Client: My starting design is a nanobody against a carbohydrate-binding domain-containing protein from an Oscillospiraceae bacterium.

Target: MNITTTSLYNLTSAEVEFSACEDTVKIKVPDHDEGFGIIVKNNATTDGTVIIKGGNSVLAMGDMAVDVKKGSETLINLKDTGRFKNVHGEDAGYIVLNISGVTSSSIELFAFGL

Nanobody: EVQLVESGGGLVEAGGSLRLSCVASGLTSSVLAMAWFRQVPGQEREFVSHIFWSDGSTYYADSVKGRFTISRDNAKNAMYLQMNELKPDDTAVYYCAALQYRRDGGEITKLEWFWGQGTQVTVSS

Here is the predicted structure of the unmutated complex.
């Protein structure tokens, strides 16, 4: 599934509208450097893992696994988006997330840029 | 409620330095980031720098990279902007800002910026 980011630049506020995940989530990011965050809501009764896939640029440093506690929200700071951003292939311009350890639809997310 | 008070602005010659301070009250675990923005009258507000509140990660606009440094002091609930090698183009009102999330019925429903009053920085040529 593909998700866009909500820009907070020059805004007073933004409504948070969570999107339920599939096993793989692709988040479109801007081409230039920005602050970037993801709020992850785990609605499951068990802990899960969000894996931010390493990108395919020269800045890539491999995957990052983030534990997401049951019944809670987790803020993921992706300030260093070049590490995760794809620059080649079908996923160019996207950051790819994999959901594991829980049913993926139990994970909701909201992506925003500063 | 978050309240932000800026200080440290003033008149400085090109090539000089200033240090802006932002003292915050009412900071809670709902604060995601703090930032500096600047605005010249008649122009849109420009992002300068932000610091992620939980881990201290920083980001800078290209126009200020290498010259400006954002920092925080958790003990004083303060954020700073060290401005070096100032140029006339840096003349603006500088605003401290905080990004918070809000809950309604236990759910995060809104992200919201809170703004200080601003402090004038004027760089003479």
């Amino acid at each position: 599934m593909n998700i866009t980011t909500t820009s907070l630049y020059n805004l007073t506020s933004a409504e948070v509208e969570f999107s339920a995940c599939e096993d793989t989530v692709k988040i479109k990011v801007p081409d230039h450097d920005e602050g970037f965050g993801i709020i992850v809501k785990n609605n499951a009764t068990t802990d899960g893992t969000v894996i931010i896939k390493g990108g395919n640029s020269v800045l890539a440093m491999g995957d990052m696994a983030v534990d997401v506690k049951k019944g809670s929200e987790t803020l993921i700071n992706l300030k260093d988006t070049g590490r995760f951003k794809n620059v080649h292939g079908e996923d160019a311009g996207y950051i790819v997330l994999n959901i594991s350890g829980v049913t993926s639809s139990s994970i909701e997310l909201f992506a925003f840029g500063l | 409620e978050v309240q932000l008070v800026e200080s440290g602005g003033g008149l400085v010659e090109a090539g000089g330095s200033l240090r802006l301070s932002c003292v915050a009250s009412g900071l809670t675990s709902s604060v995601l980031a703090m930032a500096w923005f600047r605005q010249v009258p008649g122009q849109e507000r420009e992002f300068v720098s932000h610091i992620f509140w939980s881990d201290g990660s920083t980001y800078y606009a290209d126009s200020v990279k290498g010259r400006f440094t954002i920092s925080r002091d958790n003990a004083k609930n303060a954020m700073y902007l060290q401005m070096n090698e100032l140029k006339p183009d840096d003349t603006a009102v500088y605003y401290c800002a905080a990004l918070q999330y809000r809950r309604d019925g236990g759910e995060i429903t809104k992200l919201e910026w809170f703004w200080g009053q601003g402090t004038q920085v004027t760089v003479s040529s």

How does it sit?

Consultant: Every structure and outcome here is a computed prediction, not a laboratory measurement. With residues numbered sequentially, the nanobody's CDR3 pairs backbone to backbone with target T12, A14 and V16, and forms salt bridges with target K41 and E73. CDR1 and CDR2 lie around target L75, N77 and L114.

Client: The nanobody's Y59, in CDR2, rests against target E34 and K79. What does Y59F do to engagement?

Consultant: Probably nothing, so the starting design remains the incumbent. Phenylalanine keeps both contacts, suggesting the hydroxyl is dispensable here.

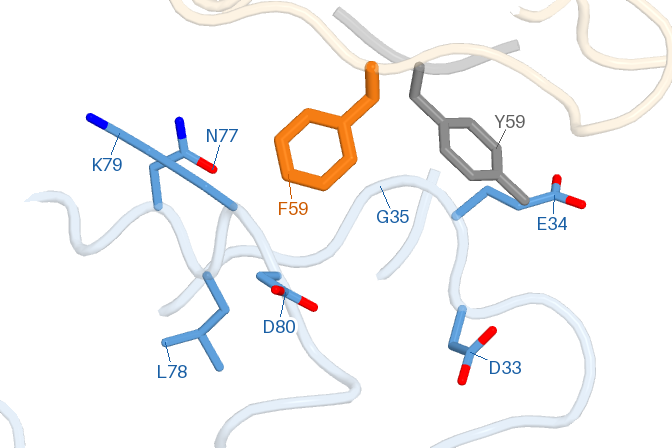
Y59F near target E34 and K79, with the old side chain gray, the new one orange and target residues blue. Throughout, dashed lines are the polar contacts of just the one model drawn; the description keeps to bonds found in a majority of the models.

Client: In CDR3, R103 forms a salt bridge with target E73, and I108 touches target V16, I39 and E73. Does R103G+I108L improve complementarity?

Consultant: No, predicted binding worsens. Glycine loses the salt bridge, and leucine only grazes target V16, F18 and E73. Either loss could be responsible.

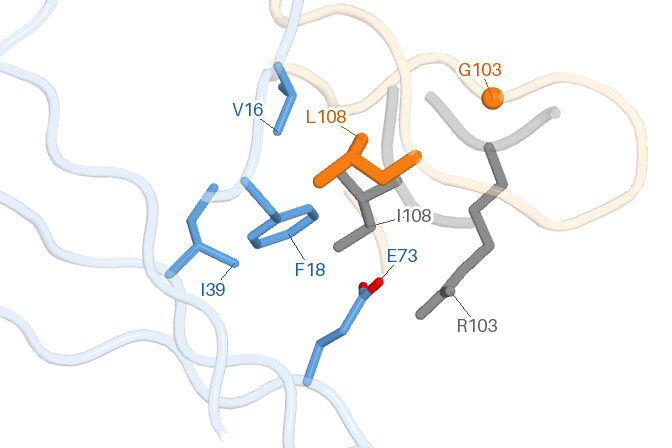
R103G+I108L with target V16, F18, I39 and E73.

Client: L32, in CDR1, leans on target L75. What is the net effect of L32G?

Consultant: A predicted loss in binding. Glycine makes no lasting contact, probably leaving that hydrophobic patch uncovered.

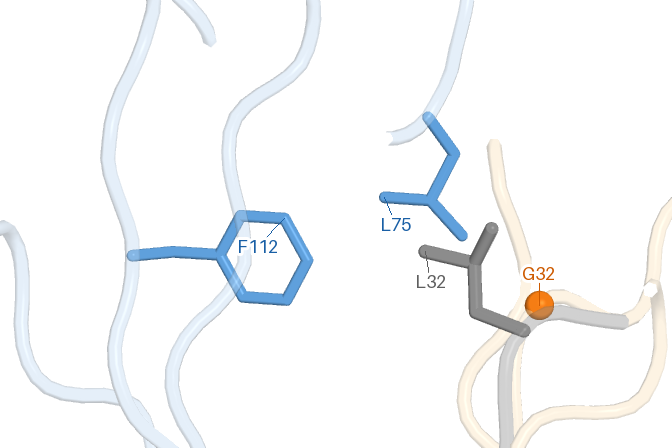
L32G with target L75 and F112.

Client: Its neighbour A33 just brushes target L114. Does A33V favour or disfavour binding?

Consultant: Neither, in the prediction. Valine sits properly against target L114, and the nanobody's F47 and H50 pick up target E34, but the candidate only ties the incumbent.

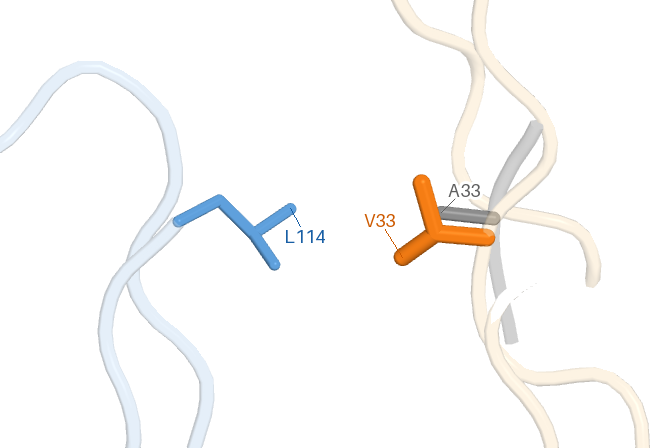
A33V with target L114.

Client: In CDR3, K110 touches target S13, while L111 nestles among target L8, V16, F110 and F112 and bonds to A14's backbone. With K110I+L111W, which way would binding move?

Consultant: Sharply downward, most likely. The candidate has no reliable predicted placement. Tryptophan may overfill the pocket, though losing the lysine could also matter.

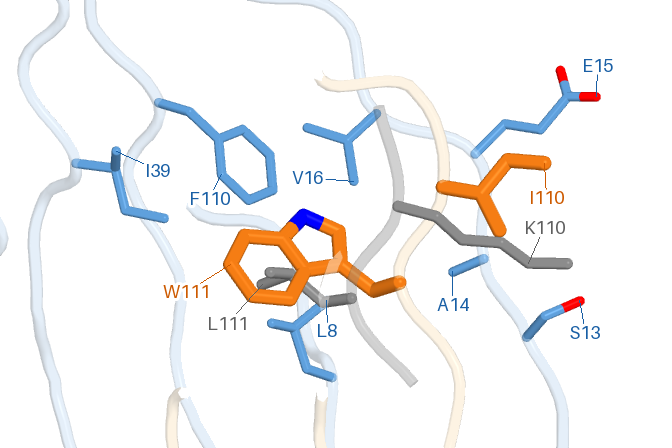
K110I+L111W with target L8, S13, V16 and F110.

Client: What about engagement with L32I+L111I, changing the leucine on target L75 and the one in that pocket?

Consultant: Probably stronger, making this the incumbent. I32 keeps target L75 and adds F112, while I111 retains the pocket contacts and adds packing against target A14. Branching nearer the backbone may suit either site; this candidate cannot separate them.

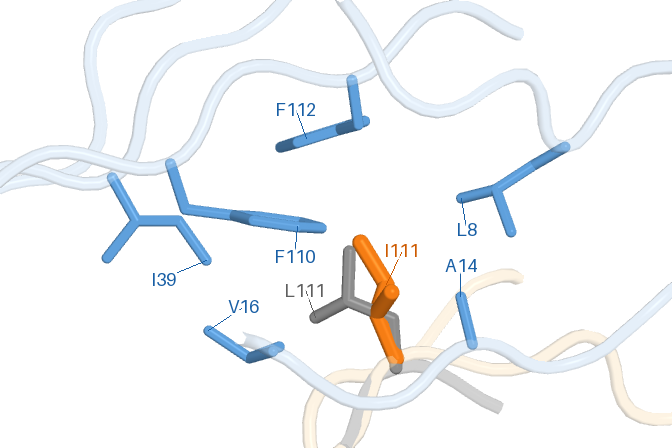
L111I with target L8, A14, V16, F110 and F112.

Client: F52, in CDR2, now touches target G35, N77 and L114. Does F52W improve the fit?

Consultant: Yes, predicted binding improves, and the mutation carries forward. Tryptophan contacts target G37, L75, N77 and F112, so its broader ring plausibly covers more of the hydrophobic sheet.

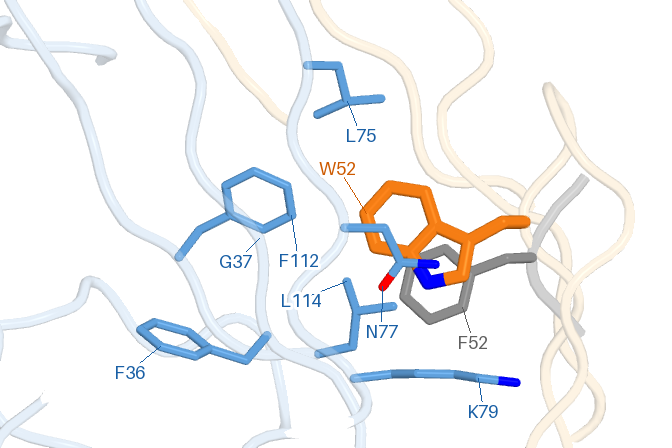
F52W with target G37, L75, N77 and F112.

Client: In CDR3, E107 pairs with target K41 but lies near the like-charged E73. I111 fills the pocket, and E112 touches target S13. What is the net effect of E107T+I111L+E112V?

Consultant: None is predicted, so the incumbent stays. Threonine hydrogen-bonds to target K41 and touches F18, leucine holds the pocket without target F110, and valine still meets target S13. Gains and losses may cancel.

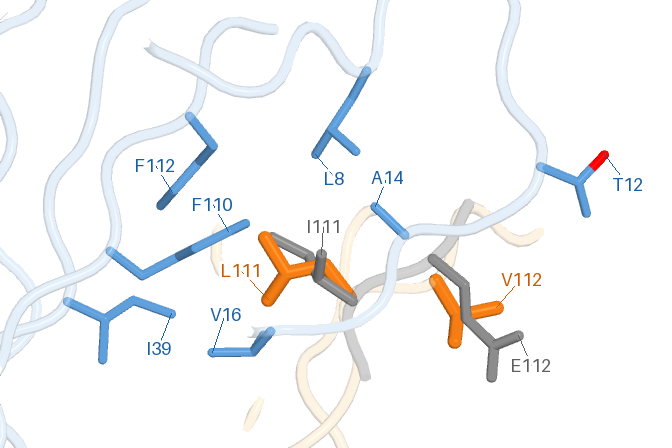
I111L+E112V with target L8, T12, A14, V16 and F112.

Client: I108 now touches target V16, F18 and E73, and T109 pairs with target V16's backbone. Does I108L+T109L help or hinder?

Consultant: It is predicted to hinder binding. The backbone bond survives and L108 trades target E73 for I39, so contacts explain little. Both original residues are beta-branched, which may help keep this stretch extended.

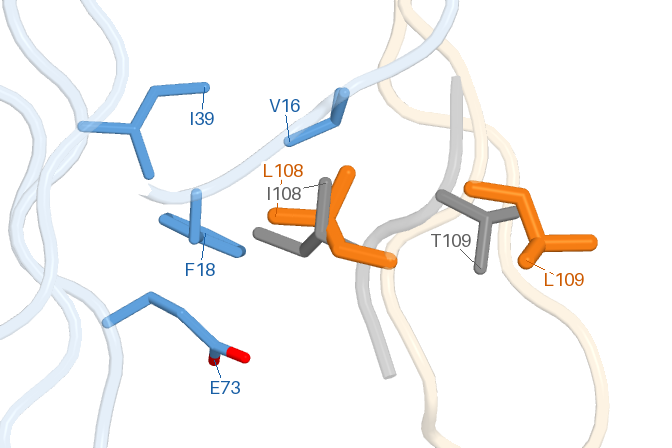
I108L+T109L with target V16, F18, I39 and E73.

Client: Suppose the incumbent acquires only E107T, at the glutamate between target K41 and E73. Where does binding go?

Consultant: Probably nowhere. Threonine hydrogen-bonds to both, and relief from repulsion may offset the lost salt bridge.

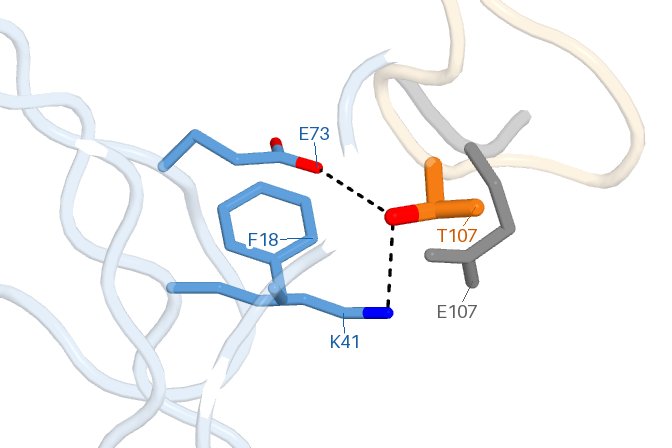
E107T with target F18, K41 and E73.

Client: And engagement with I111L alone, in the pocket lined by target L8, V16, F110 and F112?

Consultant: Probably unchanged, so I111 stays. Leucine keeps that lining and the backbone bond to target A14. The pocket seems to accept either isomer, which points tentatively to L32I for their earlier joint gain.

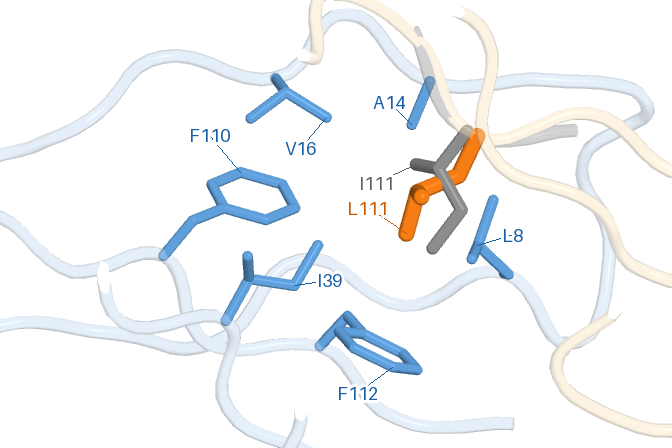
I111L with target L8, A14, V16, F110 and F112.

Client: A33 skims target L114, I111 occupies the pocket, and E112 meets target S13. Does A33V+I111L+E112V improve complementarity?

Consultant: Yes, modelled binding improves, and all three enter the incumbent. V33 settles against target L114, L111 also reaches target I39, and V112 hardly meets target S13. The nanobody's F47 and H50 again engage target E34. Each mutation has appeared in a neutral candidate, so small benefits may be adding up, with none deserving sole credit.

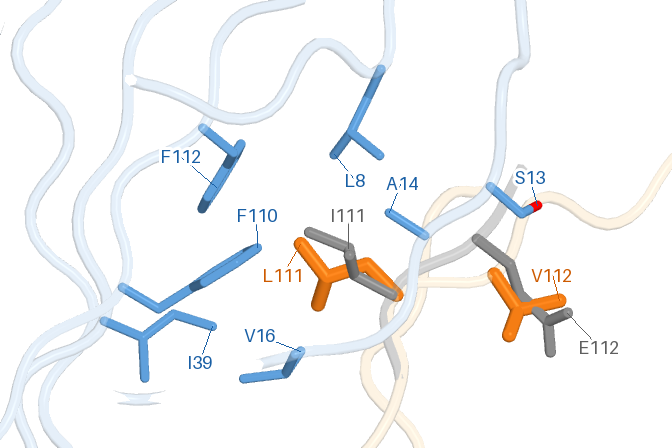
I111L+E112V with target L8, S13, V16, I39 and F112.

Client: I32 contacts target L75, and T109 pairs with target V16. Y59 lies against target D33, E34 and K79, bonding to K79's backbone. What is the net result of I32T+Y59S+T109R?

Consultant: A predicted loss. T32 and R109 preserve their contacts, but S59 offers only a hydrogen bond to target E34's backbone. The missing ring is a plausible cause, although nothing isolates it.

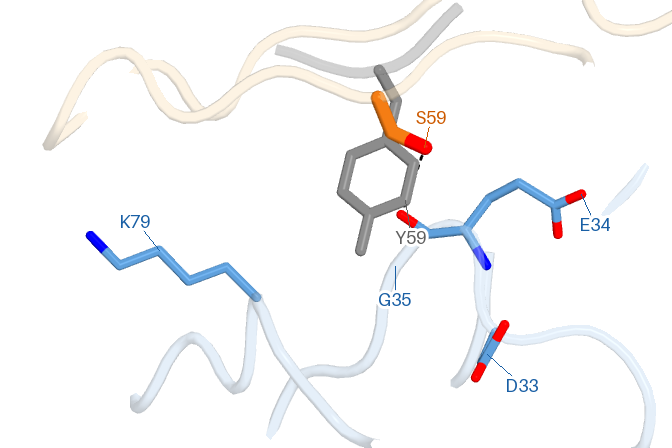
Y59S with target D33, E34, G35 and K79.

Client: L99, in CDR3, rests on target L8. Is L99T favourable or unfavourable?

Consultant: Unfavourable for predicted binding. Threonine touches target L114 instead, and the nanobody's F37, R45 and W113 lose their packing with target L11. Leucine's longer nonpolar chain may help seat that target loop.

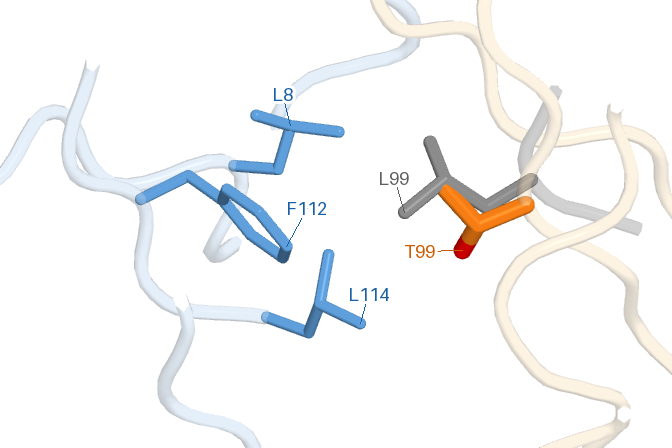
L99T with target L8, F112 and L114.

Client: If that same leucine on target L8 undergoes L99D, which way does binding move?

Consultant: Steeply down, most likely, with no trustworthy binding arrangement predicted. Burying a charge among hydrophobic residues would be costly, consistent with the milder setback from uncharged threonine.

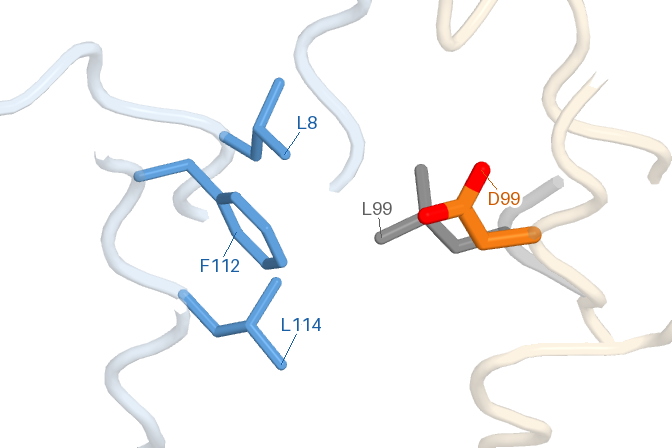
L99D laid onto the incumbent's pose, with target L8, F112 and L114.

Client: W52 now spans target F36, L75, N77 and F112. What does W52L mean for engagement?

Consultant: Probably weaker engagement. Leucine retains only target N77. With tryptophan also beating phenylalanine, the site appears to reward a large, flat ring.

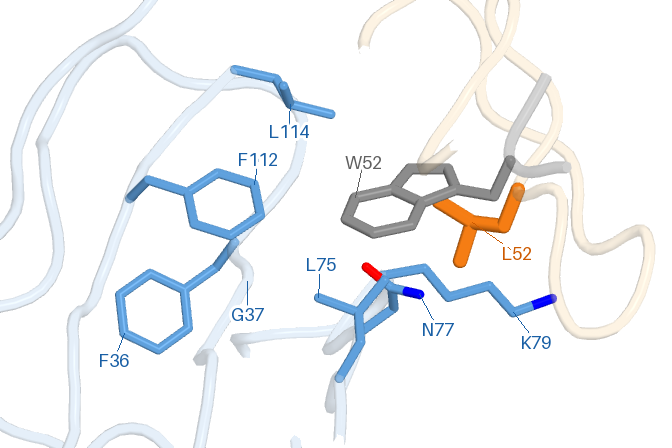
W52L with target F36, L75, N77 and F112.

Client: Which design is best overall?

Consultant: The incumbent carrying L32I+A33V+F52W+E112V, with position 111 back to leucine. It is predicted to bind far better than the start, with a confidently modelled interface.

Its sequence is: EVQLVESGGGLVEAGGSLRLSCVASGLTSSVIVMAWFRQVPGQEREFVSHIWWSDGSTYYADSVKGRFTISRDNAKNAMYLQMNELKPDDTAVYYCAALQYRRDGGEITKLVWFWGQGTQVTVSS

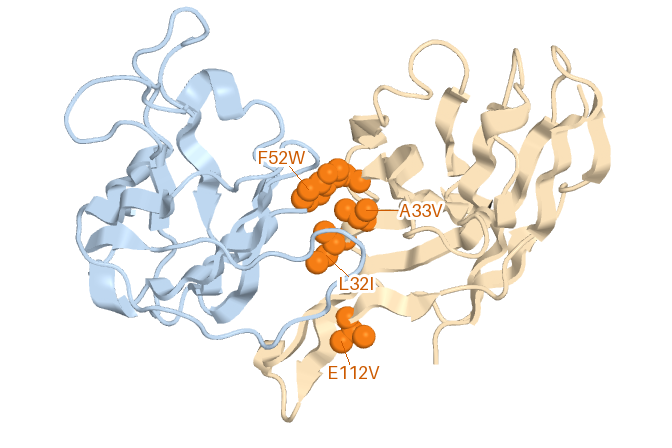
The final complex, with the target pale blue, the nanobody pale orange and side chains differing from the start as orange spheres.

Client: What does this target want from a binder?

Consultant: The predictions favour well-fitted hydrophobic cover. On the nanobody, that means tryptophan at 52 and isoleucine at 32 around target L75 and F112, leucine at 99 against target L8, and leucine or isoleucine at 111 in the pocket by target V16. Valines at 33 and 112 appear in a gain only in combination.

They also favour keeping I108 and T109 where CDR3 pairs with the target backbone, R103 opposite target E73, and an aromatic ring at 59, though that evidence comes largely from combined mutations. Position 107 accepts glutamate or threonine beside target K41.

They disfavour glycine at 32, a smaller residue at 52, and polar or especially charged residues at 99. Tryptophan at 111 is also suspect, though it appears only alongside K110I.